# Reading a nanobody interface on cytoglobin

A glutamate on one helix of cytoglobin, the target, accepts hydrogen bonds from several residues in a single loop of the starting nanobody.

Target sequence: MEKVPGEMEIERRERSEELSEAERKAVQATWARLYANCEDVGVAILVRFFVNFPSAKQYFSQFKHMEEPLEMERSPQLRKHACRVMGALNTVVENLHDPEKVSSVLALVGKAHALKHKVEPVYFKILSGVILEVIAEEFANDFPPETQRAWAKLRGLIYSHVTAAYKEVGWVQQVPNATTPLATQPSSGP

Starting binder: EVQLVESGGGLVQPGGSLRLSCAASGFSISIKAMSWVRQAPGKGLEWIGRITLIGNTNYNPSLKSLVTISRDNSKNTLYLQMNSLRAEDTATYYCATEALYVYIGFVFDYWGQGTTVTVSS

That glutamate is E138, and the loop is CDR2. The binder's CDR1 meets target D40 and E73, while CDR3 reaches target N52 and E133. Each round makes substitutions in the baseline, the best binder so far. All structures and effects on binding are computed, and none has been tested experimentally.

## Round 1

Should G26A+R50Y+N56G+L100D be a priority for synthesis?

No, predicted binding falls sharply. In the baseline, binder G26, R50 and N56 hydrogen-bond to target R74, E137 and E138, respectively, and L100 rests against target V51 and P69. A charge may suit that nonpolar patch poorly, but the variant cannot be placed reliably.

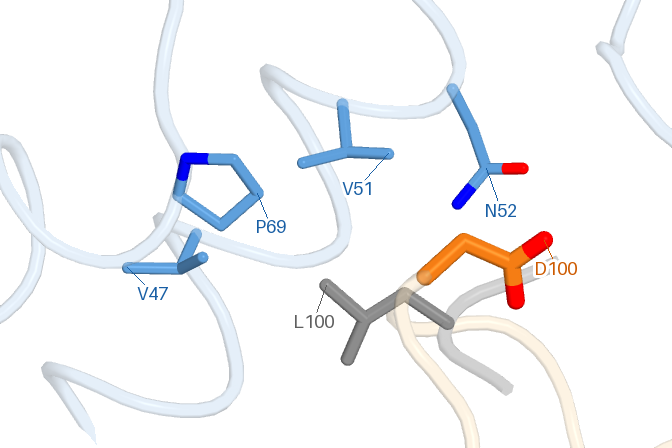
L100D is laid onto the earlier pose, with the old side chain gray, the new one orange and target V47, V51, N52 and P69 blue. Throughout, dashed lines are the polar contacts of just the one model drawn; only those that persist from model to model count as bonds in the text.

## Round 2

What does F27Y+I31R+L53R+Y103L do to binding strength?

Predicted strength drops steeply. Binder I31 originally lies against target D40 and E73, and L53 against target A44 and E138. Arginines may be too long here despite the nearby acids, though no dependable structure emerges to check this.

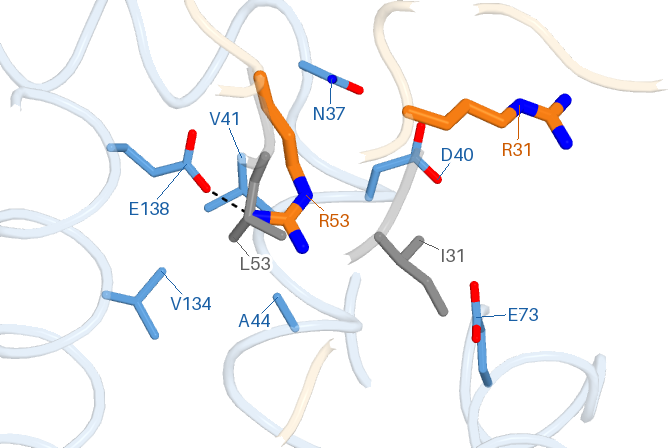
L53R and I31R are shown with target D40, A44, E73 and E138.

## Round 3

Does I31L+Y101R+V102Y impair binding?

No, modeled binding improves, and this becomes the baseline. Binder L31 retains target D40 and E73 and adds V43 and A44, suggesting a better nonpolar fit. Binder R101 has no stable partner, and Y102 keeps only target E133. As the binder shifts, its S28 bonds to target E73 and its K32 loses that salt bridge. No substitution can be credited alone.

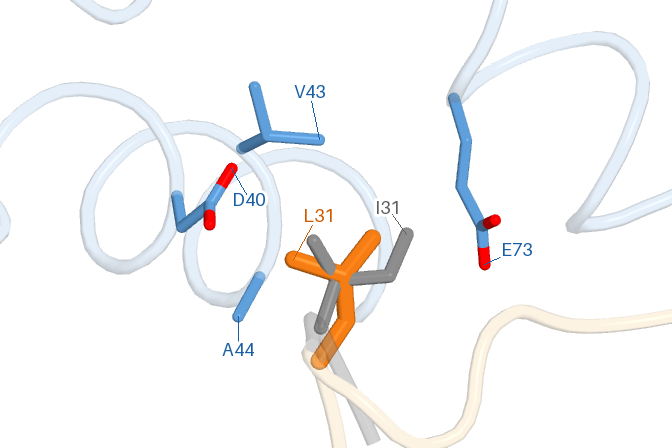
I31L is shown with target D40, V43, A44 and E73.

## Round 4

Does S28Y+R50S+Y102A leave affinity intact?

No, expected affinity is far lower. The binder loses the serine that bonds to target E73, the arginine that reaches the target E137 backbone and the ring against target E133. Any of these could matter, since the variant's placement is uncertain.

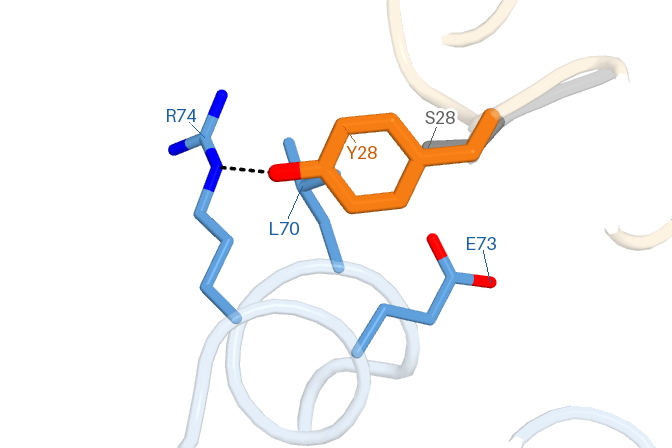
S28Y is shown with target L70, E73 and R74.

## Round 5

True or false: S30E+L53I+Y102H binds less tightly than the baseline.

True, it is predicted to bind less tightly. Binder E30 brings a negative charge near target D40, probably causing repulsion. In a shifted pose, binder I53 trades packing against target V41 and A44 for E138, and H102 only grazes target E133.

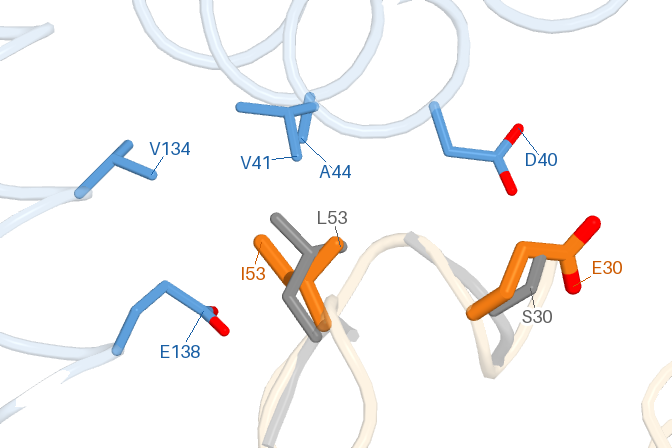
L53I and S30E are shown with target D40, V41, A44 and E138.

## Round 6

Is S28N+T52R+N56R beneficial, detrimental or neutral?

It is computed to be strongly detrimental. Binder S28 normally bonds to target E73, and T52 and N56 to target E138. Two arginines might crowd that glutamate despite their complementary charge, but the model settles on no trustworthy arrangement.

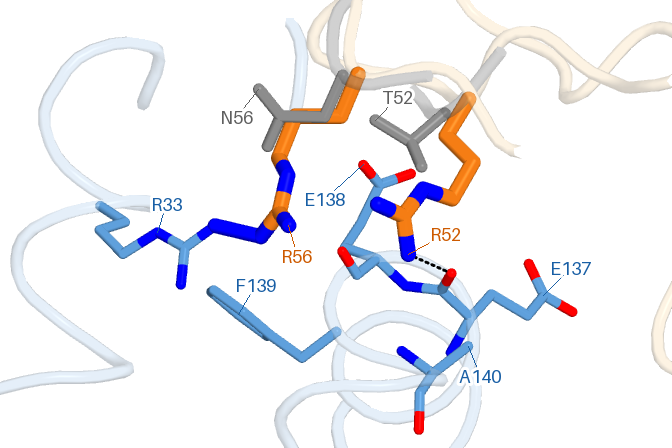
T52R and N56R are shown with target R33, E137 and E138.

## Round 7

Should Y102R be a priority for synthesis?

Yes, predicted binding rises greatly, making this the baseline. Where tyrosine leans on target E133, arginine forms a salt bridge with target E137 and a backbone hydrogen bond to target N52. These gains plausibly outweigh lying against the like-charged target R48. The binder also shifts, bonding to target R74 and D40 while its S28 releases target E73.

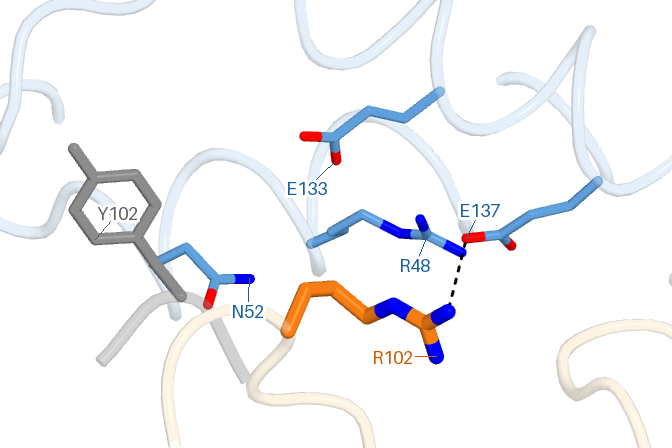
Y102R is shown with target R48, N52, E133 and E137, the old binder laid onto the new pose.

## Round 8

How does L31N+I54D+R101Y affect binding strength?

Modeled strength decreases greatly. In the baseline, binder L31 contacts target V43, I54 sits among target L34, N37, E138 and F139, and R101 meets target V51. Polar replacements at 31 and 54 probably sacrifice packing, and aspartate could repel target E138, although no reliable pose confirms this.

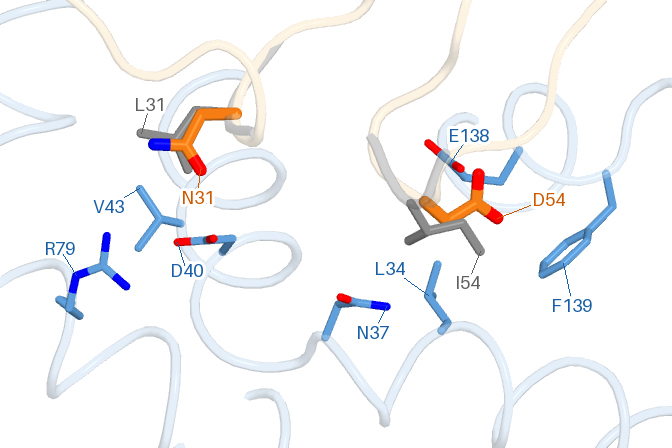
I54D and L31N are laid onto the earlier pose beside target L34, D40, V43, E138 and F139.

## Round 9

Does G26Q+N56R+R102V impair binding?

Yes, predicted binding is severely impaired. Binder R56 gains a salt bridge to target D142 but approaches the positive target R33. The pose shifts, binder Q26 loses the backbone bond to target R74, and V102 has no lasting contact. Losing the bridge to target E137 likely contributes.

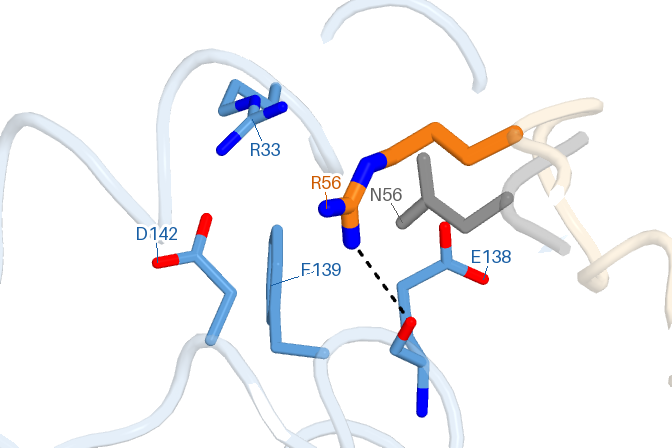
N56R is shown with target R33, E138, F139 and D142.

## Round 10

Does T52L+T57S+R102Y preserve affinity?

No, computed affinity drops sharply. Binder L52 touches target E138 without threonine's hydrogen bond, S57 loses target N141, and Y102 merely brushes target E133 as the pose moves. Undoing the substitution from round 7 probably explains part of the decline.

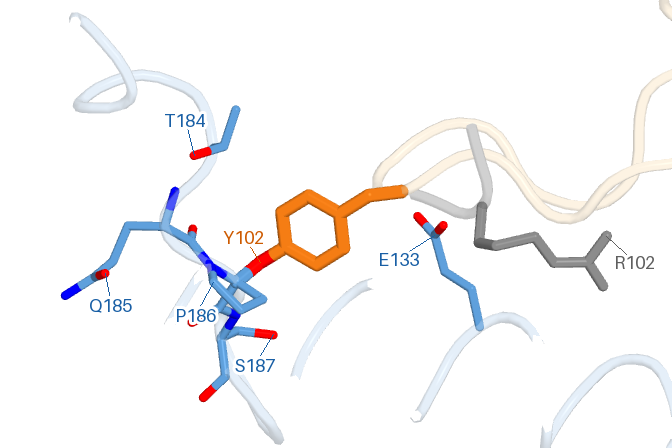
R102Y is shown with target E133 and T184 to S187, the old binder laid onto the new pose.

## Round 11

True or false: F27Y+K32E+T52A binds less tightly than the baseline.

True, by a wide predicted margin. Binder position 32 swaps a salt bridge with target E73 for one with target R48, possibly at the cost of repelling target E137. Binder A52 lacks the hydroxyl that bonds to target E138, while Y27 remains peripheral.

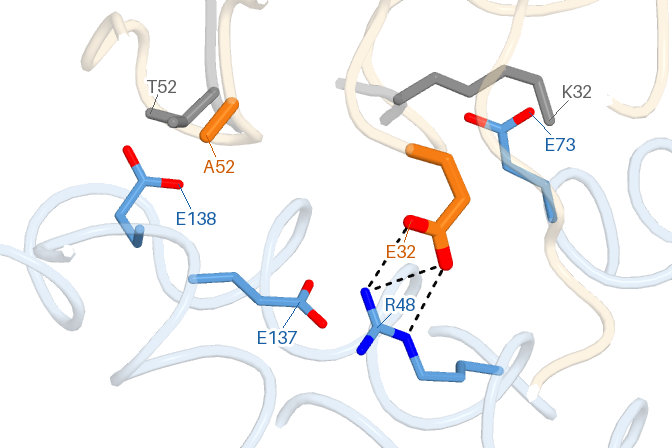
T52A and K32E are shown with target R48, E73, E137 and E138.

## Round 12

Is A33S+I54L+L100Y+R102L beneficial, detrimental or neutral?

It is predicted to be beneficial and becomes the baseline. In a shifted pose, binder position 100 leaves the patch around target V51 and lays its tyrosine against target E133, A136 and E137. Binder L102 gives up the salt bridge to rest on target G129 and E133. Both make backbone hydrogen bonds to this helix, so the new fit may compensate for the lost charge pair. Binder L54 retains target N37 and E138, and S33 has no steady partner. The individual effects cannot be separated.

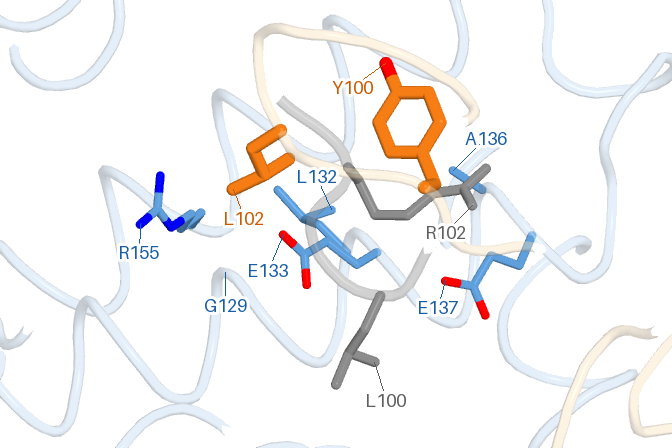
L100Y and R102L are shown with target G129, E133, A136 and E137, the old binder laid onto the new pose.

## Round 13

Should L54Y+A99K+D109W+Y110S be a priority for synthesis?

No, expected binding falls a long way. Binder S110 loses target P186, yet Y54 adds bonds to the target backbone at R33 and L34, K99 bonds to target N52, and W109 lies along target T184 to P186. These contacts do not explain the loss.

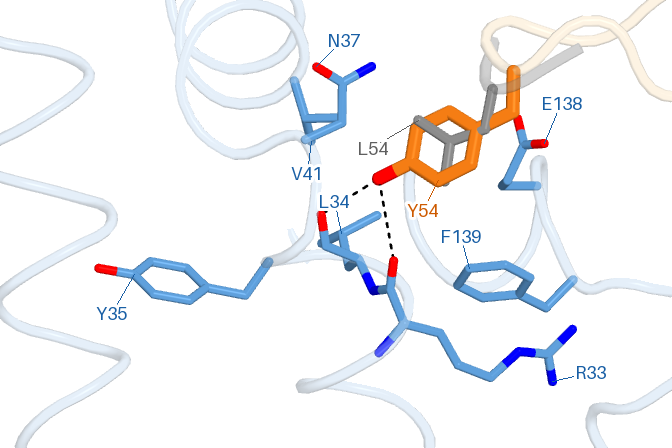
L54Y is shown with target R33, L34, N37, V41 and E138.

## Round 14

What is the impact of R50Q+T52N+E98A+R101A on binding strength?

Computed strength decreases sharply. Binder positions 50, 98 and 101 only skim the target before and after. Asparagine at binder position 52 bonds to the backbone of target E137 and E138, whereas threonine engages the E138 side chain. That difference may matter, but the contacts offer little else.

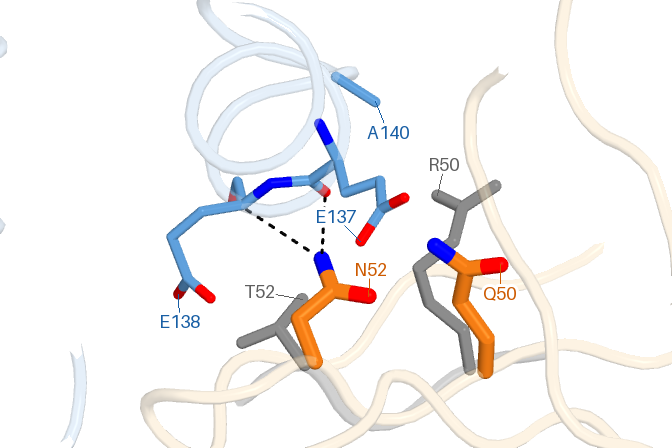
T52N and R50Q are shown with target E137, E138 and A140.

## Round 15

Does F27V+T52V+Y100R+F106E impair binding?

Yes, modeled binding weakens. Binder positions 52 and 56 both lose hydrogen bonds to target E138, and R100 no longer covers target E133. Binder E106 loses phenylalanine's packing against target E137 and A140, perhaps through charge repulsion. Binder V27 stays marginal.

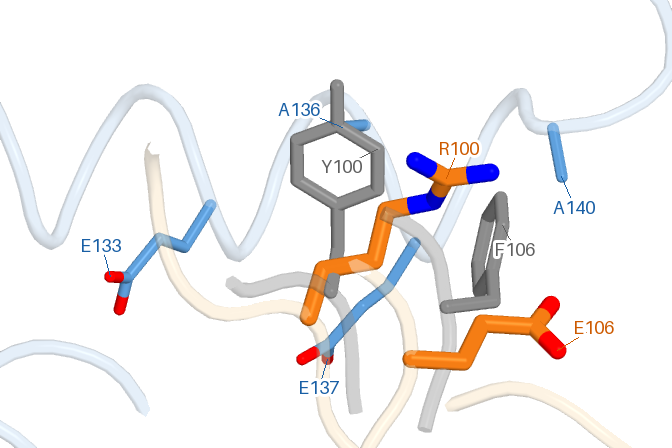
Y100R and F106E are shown with target E133, A136, E137 and A140.

## Round 16

Does Y110V leave affinity intact?

Yes, predicted affinity is about the same, and the baseline keeps its tyrosine. Valine loses the ring's contact with target P186, which suggests that this contact contributes little.

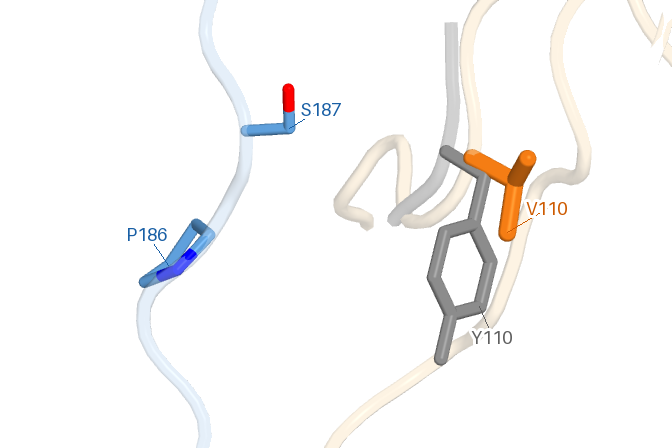
Y110V is shown with target P186 and S187.

## What the target wants

The best design comes from round 12 and is predicted to bind far better than the start. It carries I31L+A33S+I54L+L100Y+Y101R+V102L.

Final binder: EVQLVESGGGLVQPGGSLRLSCAASGFSISLKSMSWVRQAPGKGLEWIGRITLLGNTNYNPSLKSLVTISRDNSKNTLYLQMNSLRAEDTATYYCATEAYRLYIGFVFDYWGQGTTVTVSS

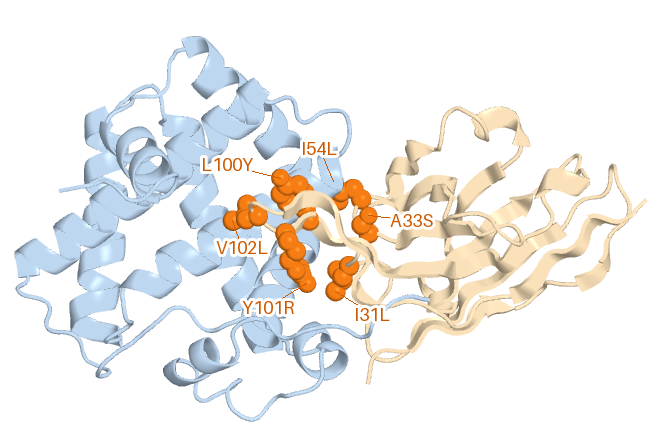
The final complex shows the target in pale blue, the binder in pale orange and side chains that differ from the start as orange spheres.

The predictions favor compact hydrogen-bond donors around target E138: the side chains of binder T52 and N56, supported by the backbones of L53 and L54. Every variant replacing T52 fares worse, though none changes it alone. In CDR1, they favor a small polar side chain at 28 for target E73 and leucine at 31 against target D40 and A44.

In CDR3, the preferred arrangement lays binder Y100, L102 and F106 along target G129 to A140, combining aromatic and aliphatic packing with backbone hydrogen bonds. With leucine at 100, arginine at 102 far outperforms tyrosine, so the choice there may depend on its neighbors. Binder Y94, Y110 and W111 touch the target's tail, although the ring at 110 appears dispensable.

The predictions disfavor combinations that put acids near the target's acids, crowd CDR2 with arginines or make its leucine and isoleucine positions charged. Those cautions rest on grouped substitutions, and extra contacts alone do not ensure stronger predicted binding.